The target is a TIGR02444 family protein from Pseudomonas, possibly a single domain of it, and the site is formed mostly by helices.

Target sequence: MPKDLWDFALALYALPGVEEACLRAQDAGENVCLLLCGAWLESRRIAWRADRQRLLQNLTQAHESAFIAPLRALRNSWRSAAASDTEVAVLREEVKQLELRAERLLLQRLQAACQSWPGDMSGGDAGACHSWARHLTDDATLRQLLRYESAG

Starting 72-residue minibinder: MIRLLRRLLRYLRRNGGTLSNLPAPFREPYARRNGVDPASVTASQLFRSADGTRIIDTYLDRADAAEEAAAR

Folding the sequences together gives this model.
Amino acid sequence: MPKDLWDFALALYALPGVEEACLRAQDAGENVCLLLCGAWLESRRIAWRADRQRLLQNLTQAHESAFIAPLRALRNSWRSAAASDTEVAVLREEVKQLELRAERLLLQRLQAACQSWPGDMSGGDAGACHSWARHLTDDATLRQLLRYESAG
Amino acid sequence: MIRLLRRLLRYLRRNGGTLSNLPAPFREPYARRNGVDPASVTASQLFRSADGTRIIDTYLDRADAAEEAAAR
């Protein structure tokens, strides 16, 4: 299991069925980067807690609204002009790269936010399920695909 | 990142290859710029860098354009 969030997310997303399930989750309003981060936390045996989920959700929402969504909007709004003007197409390519950089930054910030959380399954909320997938998504397929079973 | 990853996975399913065994057009330009063996280049390295994501995006755009031209 890759210990780095980047390596983990790439490996997980490429597994059979994960892409299709993530597309459904995205259509239902769930954030795919956050889901992949949750699966990664579970694989590191970091217990789910409501305050941990709120921290990551707030970080993700803030980063998305401040950086990723505006760049995505520019990329989308320039599509027609770029199709008929090669100089605009070059300009739009730089916006696409900035959007990708902003997404990389989000994953780095999520990983950094989790760095101090112990991977011993201790500290979960009393009586609560410790599975990140079960708290982050209602999709039964994703709950099975993203779940990391801890050894008993 | 997720959209670019989806495009790459779609390409690989249609044309052969996997994330663990990327076709040469994705590996070789990165390897030349960074002075490393093309066989050692990973998808993670490509997605972590501006050079890597630009290589992927540029190649996929060319592949899409070639498919459109062939369909004419």

The site combines hydrophobic target residues, including Trp6, Leu10, Tyr13 and Leu100, with charged ones such as Asp4, Glu19, Lys96 and Arg104. Every complex here is modeled, and every binding outcome is a prediction, not a measurement.

Each variant is compared with the parent, the best design so far. Mutated residues belong to the binder, and the partners they contact belong to the target.

The first variant is p.Leu5His + p.Leu19Phe + p.Arg54Val. Leu5 packs against Leu10 and Tyr13, Leu19 grazes Leu10 and Ala14, and Arg54 pairs with Glu94. Predicted affinity is far lower. No reliable pose emerges, perhaps because polar histidine suits the hydrophobic patch poorly.

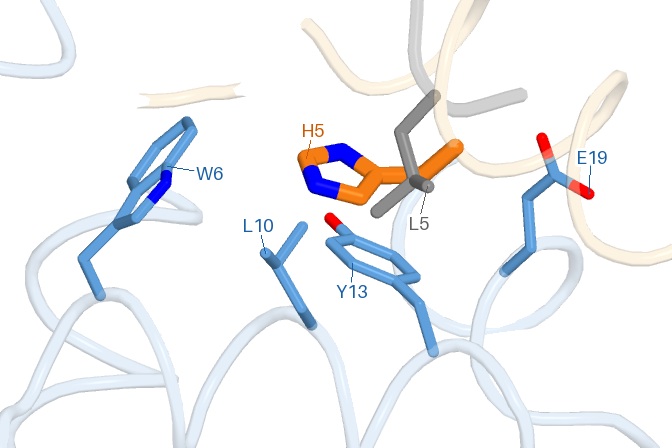
Binder p.Leu5His near target Trp6, Leu10, Tyr13 and Glu19, with the old side chain gray, the new one orange and target residues blue. Here and below, any dashes link polar atoms that lie close in one sampled model; the description keeps to bonds found in a majority of the models.

In p.Thr18Asp + p.Ala50Pro + p.Asp57Ser + p.Thr58His, the threonines have no steady partners, Ala50 skims Gln97 and Arg104, and Asp57 pairs with Lys96 beside the like-charged Glu93. Predicted affinity is essentially unchanged. Ser57 hydrogen-bonds to Glu93 and Gln97, possibly an even trade for the salt bridge.

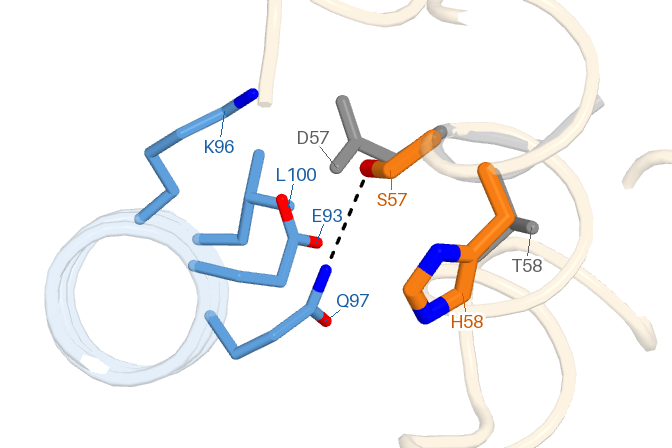
p.Asp57Ser + p.Thr58His with target Glu93, Lys96, Gln97 and Leu100.

Next comes p.Arg3Asn + p.Leu19Phe + p.Ser44Ala + p.Arg54Gln. Arg3 lies against the like-charged Arg75, Leu19 grazes Leu10, Ser44 hydrogen-bonds to Asp7, and Arg54 bridges to Glu94. The variant underperforms in silico. Phe19 packs against Leu10 and Ala14, but the hydrogen bond and salt bridge disappear, which may outweigh that gain.

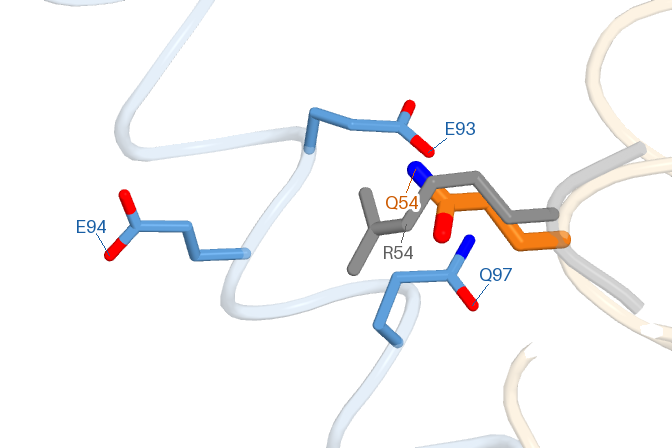
p.Arg54Gln with target Glu93, Glu94 and Gln97.

With p.Arg13Lys + p.Ser44Leu + p.Asp57Leu, three polar contacts are in play: Arg13 to Glu19, Ser44 to Asp7 and Asp57 to Lys96. Predicted affinity is much lower. The pose is uncertain, though leucines would be unlikely partners for these charged groups.

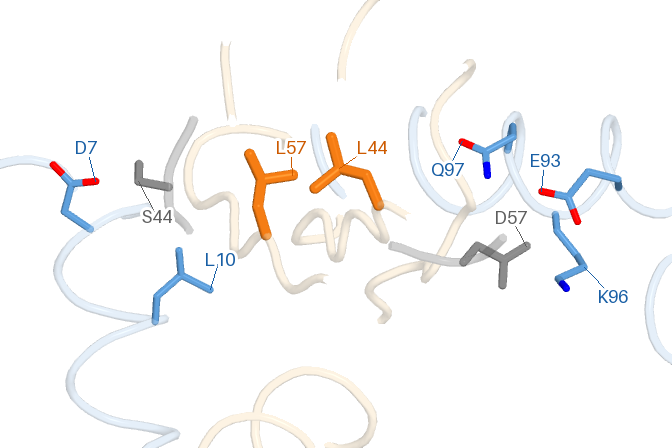
p.Asp57Leu + p.Ser44Leu, overlaid on the parent's pose, with target Asp7, Leu10, Glu93, Lys96 and Gln97.

The variant p.Met1Ile + p.Leu9Val + p.Arg13Leu changes Met1, against Trp6, Glu103 and Leu107; Leu9, against Tyr13 and Ala14; and Arg13, paired with Glu19. It underperforms heavily in silico. Ile1 still packs, but the shorter Val9 hardly reaches the target and Leu13 loses contact, both plausible costs.

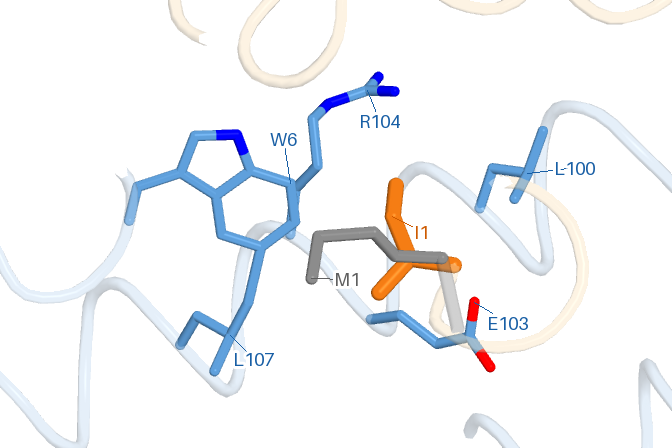
p.Met1Ile with target Trp6, Leu100, Glu103, Arg104 and Leu107.

In p.Arg6Ile + p.Leu19Ile + p.Phe47Leu, Arg6 starts along Glu19 and Leu23, Leu19 near Leu10, and Phe47 against Trp6 and Leu10. Predicted affinity is far lower. Both isoleucines pack, but Leu47 only brushes the ring's former partners, and Ile6 offers no charge beside Glu19. Either could matter.

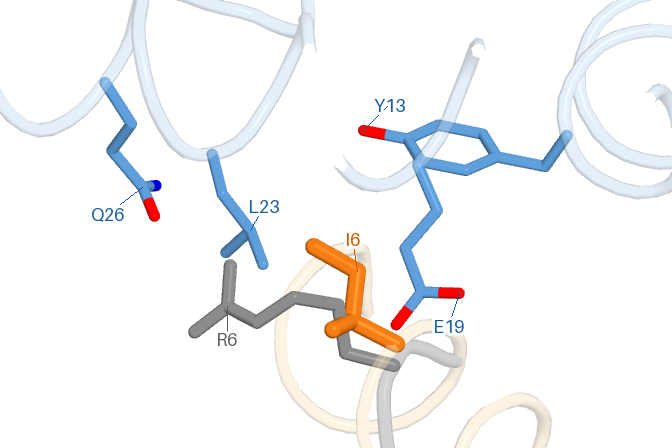
p.Arg6Ile with target Tyr13, Glu19, Leu23 and Gln26.

Four arginines change in p.Arg3Met + p.Arg6Lys + p.Arg13Glu + p.Arg48Leu. Arg3 meets Arg75, Arg6 and Arg13 meet Glu19, and Arg48 pairs with Asp4 and Asp7. The result is much lower predicted affinity, without a dependable pose. Repulsion between binder Glu13 and target Glu19 is one candidate cause.

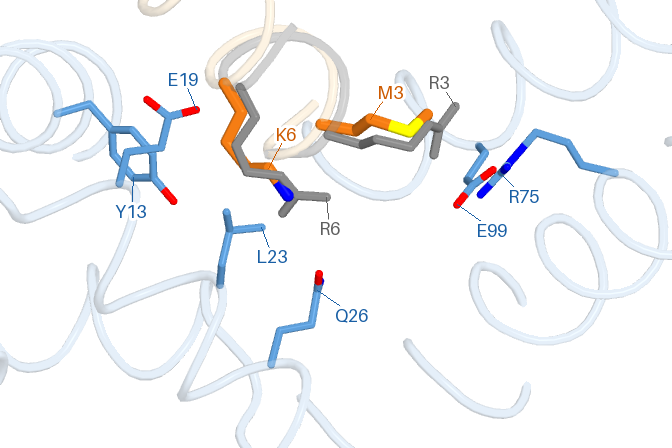
p.Arg6Lys + p.Arg3Met with target Tyr13, Glu19, Leu23, Gln26, Arg75 and Glu99.

In p.Ile2Tyr + p.Arg6Gln + p.Phe47Gly, Ile2 begins against Tyr13 and Val32, Arg6 against Glu19 and Leu23, and Phe47 against Trp6 and Leu10. This variant underperforms badly in silico. Its placement is unresolved; tyrosine may crowd position 2, while glycine removes the ring and can loosen a helix.

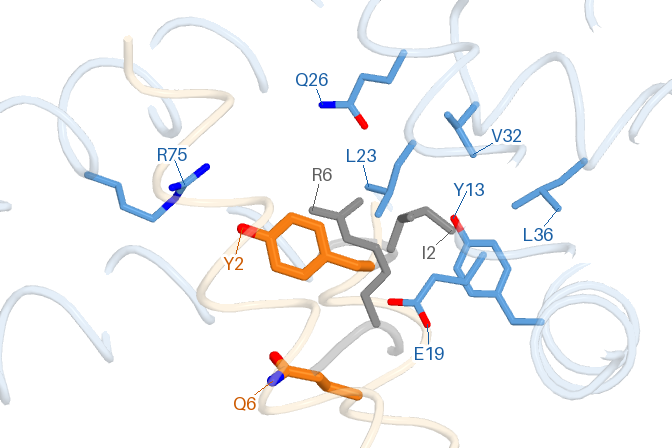
p.Ile2Tyr + p.Arg6Gln with target Tyr13, Glu19, Leu23, Val32 and Leu36.

For p.Ser40Thr + p.Arg48Gln + p.Ala50Asp, Ser40 has no steady contact, Arg48 covers Trp6 and pairs with Asp4 and Asp7, and Ala50 skims Gln97 and Arg104. Predicted affinity is higher, and this becomes the parent. Gln48 keeps only the Trp6 packing, but Asp50 forms salt bridges with Arg101 and Arg104. A carboxylate serving two arginines is the likeliest gain, though it is not tested alone.

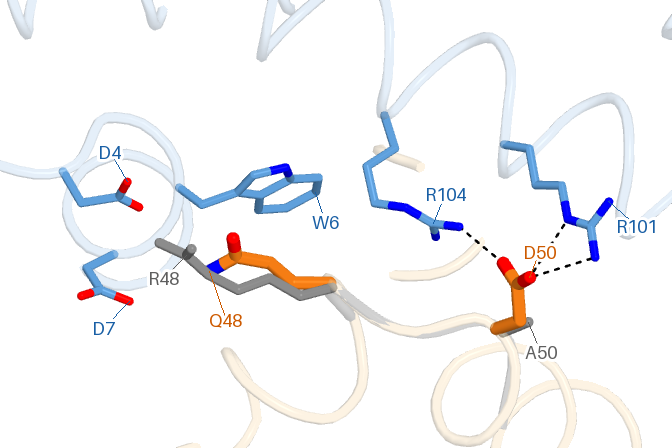
p.Arg48Gln + p.Ala50Asp with target Asp4, Trp6, Asp7, Arg101 and Arg104.

The variant p.Leu5Trp + p.Arg6Trp + p.Phe47Met + p.Ser49Gln replaces Leu5 on Leu10 and Tyr13, Arg6 along Glu19 with a hydrogen bond to Gln26, Phe47 on Trp6 and Leu10, and Ser49 near Arg104. Predicted affinity is far lower. The tryptophans pack widely, yet Met47 makes only glancing contact. Added bulk apparently cannot replace the arginine and phenylalanine.

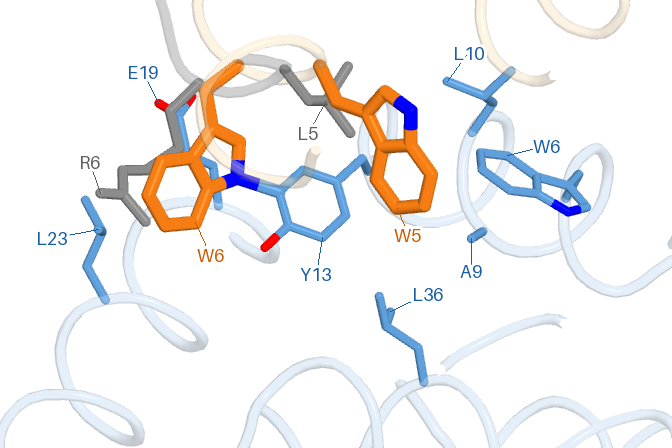
p.Arg6Trp + p.Leu5Trp with target Trp6, Leu10, Tyr13, Glu19 and Leu23.

In p.Gly17Leu + p.Asp50Pro + p.Asp57Ser + p.Thr58Asp, Gly17 has no partner, Asp50 holds Arg101 and Arg104, Asp57 pairs with Lys96, and Thr58 brushes Glu93. The variant underperforms in silico. Pro50 packs without salt bridges, and Asp58 brings negative charge near Glu93. Proline was tolerated in place of alanine, so the lost charge seems a likelier cost than the ring.

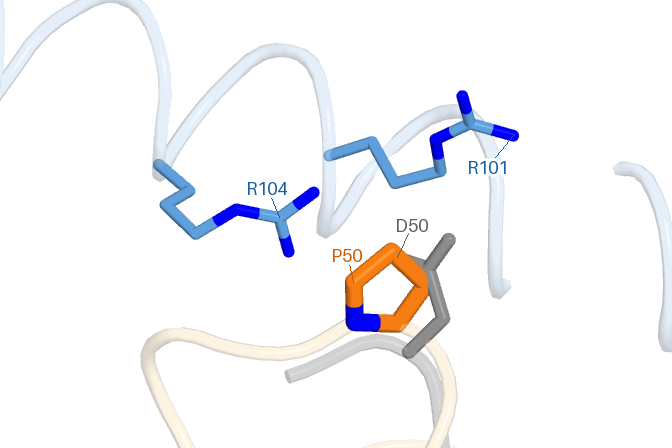
p.Asp50Pro with target Arg101 and Arg104.

Next, p.Arg3Ala + p.Leu4Ile + p.Ser49Glu alters Arg3 beside Arg75, Leu4 on Leu100 and Ser49 near Arg104. Predicted affinity is much lower. Ala3 loses contact and the other two keep their partners, which does little to explain the drop.

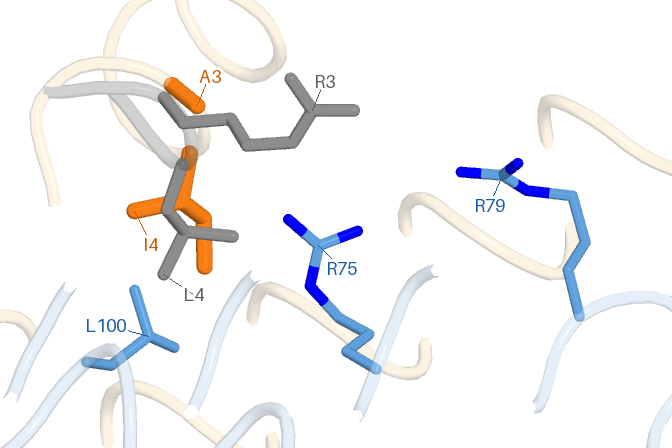
p.Arg3Ala + p.Leu4Ile with target Arg75, Arg79 and Leu100.

With p.Arg3Phe + p.Ser44Ala + p.Gln48Leu, the existing contacts are Arg3 to Arg75, Ser44 to Asp7 and Gln48 to Trp6. Variant and parent perform about equally in silico. Phe3 has no steady partner and Ala44 loses the hydrogen bond, while Leu48 packs against Pro2, Lys3 and Trp6, perhaps compensating.

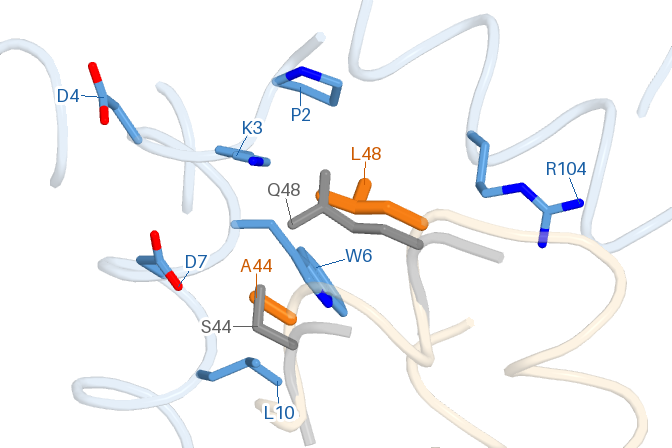
p.Gln48Leu + p.Ser44Ala with target Pro2, Lys3, Trp6, Asp7 and Leu10.

The variant p.Ile2Leu + p.Arg3Ser + p.Arg6Ile + p.Leu9Ile stays within helix 1, where Ile2, Arg6 and Leu9 all touch Tyr13, Arg6 also bonds to Gln26, and Arg3 meets Arg75. Predicted affinity is far lower. Packing on Tyr13 survives, but Ile6 cannot hydrogen-bond to Gln26. Suspicion falls on Arg6, since every variant replacing it fares poorly.

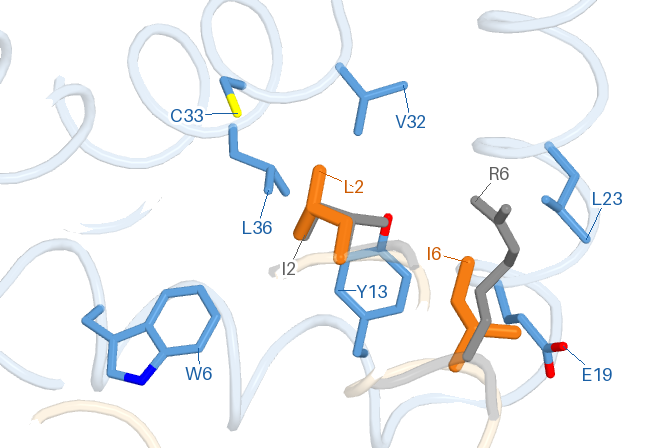
p.Ile2Leu + p.Arg6Ile with target Tyr13, Glu19, Leu23, Val32 and Leu36.

In p.Leu5Met + p.Leu8Phe + p.Asp57Ser, Leu5 rests on Leu10 and Tyr13, Leu8 has no steady contact, and Asp57 sits by Lys96 and Glu93. The variant outperforms the parent in silico and replaces it. Met5 reaches Trp6, Ala9 and Leu10, Phe8 stays clear, and Ser57 bonds to Gln97; binder Arg10 also gains a salt bridge with Glu19. Serine 57 appeared earlier without an overall gain, so flexible methionine or support from Phe8 within the binder may be responsible.

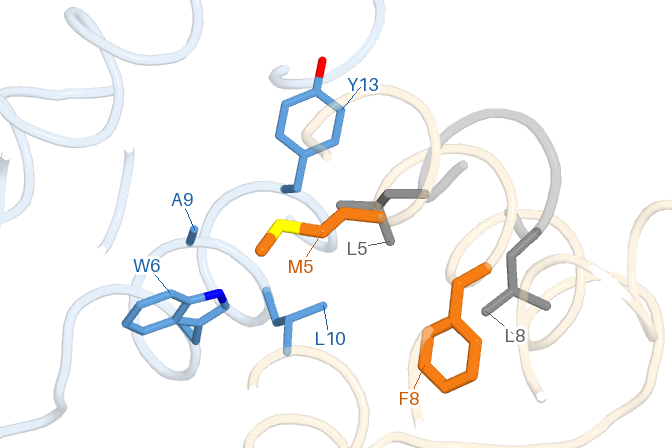
p.Leu5Met + p.Leu8Phe with target Trp6, Ala9, Leu10 and Tyr13.

For p.Arg10Pro + p.Leu19Ile + p.Ser44Glu, Arg10 pairs with Glu19, Leu19 packs against Leu10, and Ser44 lies near Asp4 and Asp7. Predicted affinity is sharply lower. Pro10 and Ile19 lose contact, and Glu44 approaches both aspartates. Charge repulsion and a proline within helix 1 probably both hurt.

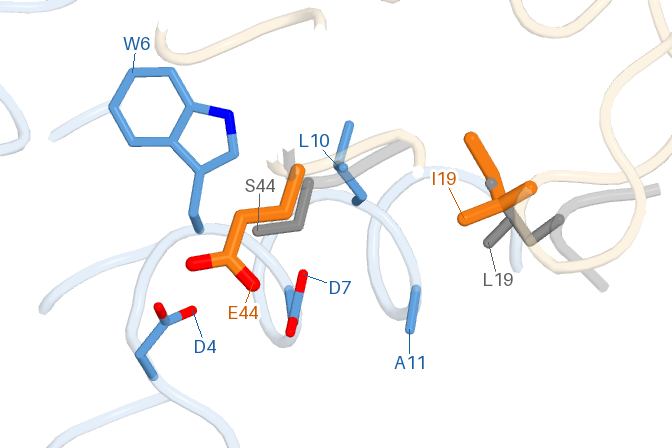
p.Ser44Glu + p.Leu19Ile with target Asp4, Trp6, Asp7, Leu10 and Ala11.

In p.Leu4Lys + p.Leu9Ala + p.Arg13Glu + p.Gln48Arg, Leu4 touches Leu100, Leu9 touches Tyr13 and Ala14, Arg13 pairs with Glu19, and Gln48 bonds to Asp4. It underperforms by a wide margin in silico. Lys4 still packs and Arg48 bridges to Asp4, but Ala9 and Glu13 fall away from the target, echoing the earlier joint loss at those positions.

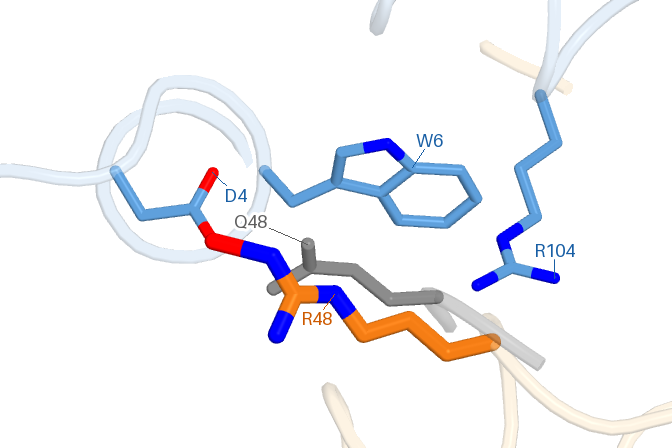
p.Gln48Arg with target Asp4, Trp6 and Arg104.

The variant p.Arg3Asp + p.Leu9Ile + p.Arg27Thr + p.Thr53Ile changes two arginines without steady partners, Leu9 on Tyr13 and Ala14, and Thr53, which hydrogen-bonds to Arg104. Predicted affinity is higher, and the mutations are kept. Ile9 adds Leu10, Ile53 packs against Leu100 and Arg104, and binder Arg6 gains a salt bridge with Glu19. Better hydrophobic packing is plausible, although Ile9 also appeared in a poor variant and no mutation is isolated.

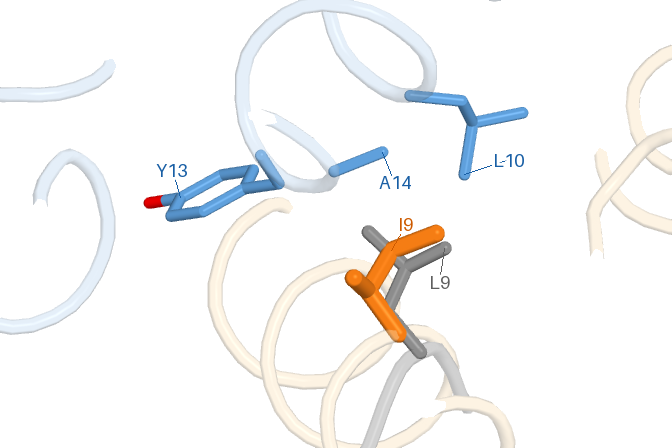
p.Leu9Ile with target Leu10, Tyr13 and Ala14.

This variant is the best overall, with a confidently modeled interface and far higher predicted affinity than the start. It carries p.Arg3Asp + p.Leu5Met + p.Leu8Phe + p.Leu9Ile + p.Arg27Thr + p.Ser40Thr + p.Arg48Gln + p.Ala50Asp + p.Thr53Ile + p.Asp57Ser.

Final sequence: MIDLMRRFIRYLRRNGGTLSNLPAPFTEPYARRNGVDPATVTASQLFQSDDGIRIISTYLDRADAAEEAAAR

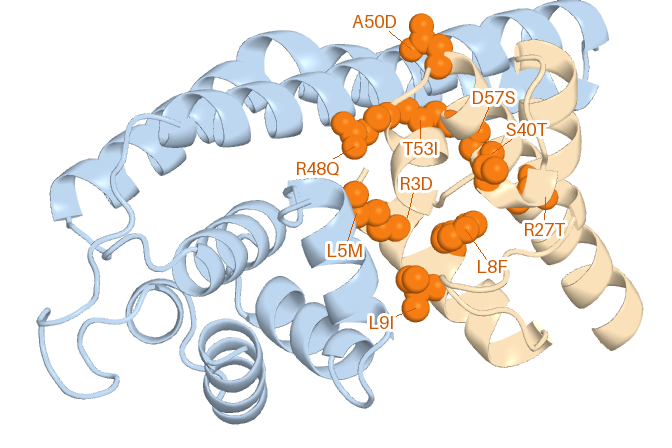
The final complex, with the target pale blue, the binder pale orange and side chains that differ from the start as orange spheres.

The predictions favor a binder whose first helix lays Ile2, Met5 and Ile9 across the hydrophobic surface around target Trp6, Leu10 and Tyr13, with binder Leu19 and Phe47 also covering Leu10. Binder Leu4 and Ile53 supply aliphatic packing on target Leu100. Around this core, they favor matched charges: arginines at binder positions 6, 10 and 13 for target Glu19, Asp50 for target Arg101 and Arg104, and Arg54 for target Glu94. Neutral Gln48 and Ser57 provide hydrogen bonds to target Asp4 and Gln97.

Although mutations were only tested in groups, the predictions argue against replacing binder Arg6, Arg13 or Phe47, shrinking position 9, putting proline in helix 1, or placing acidic side chains beside target Asp4, Asp7 or Glu19.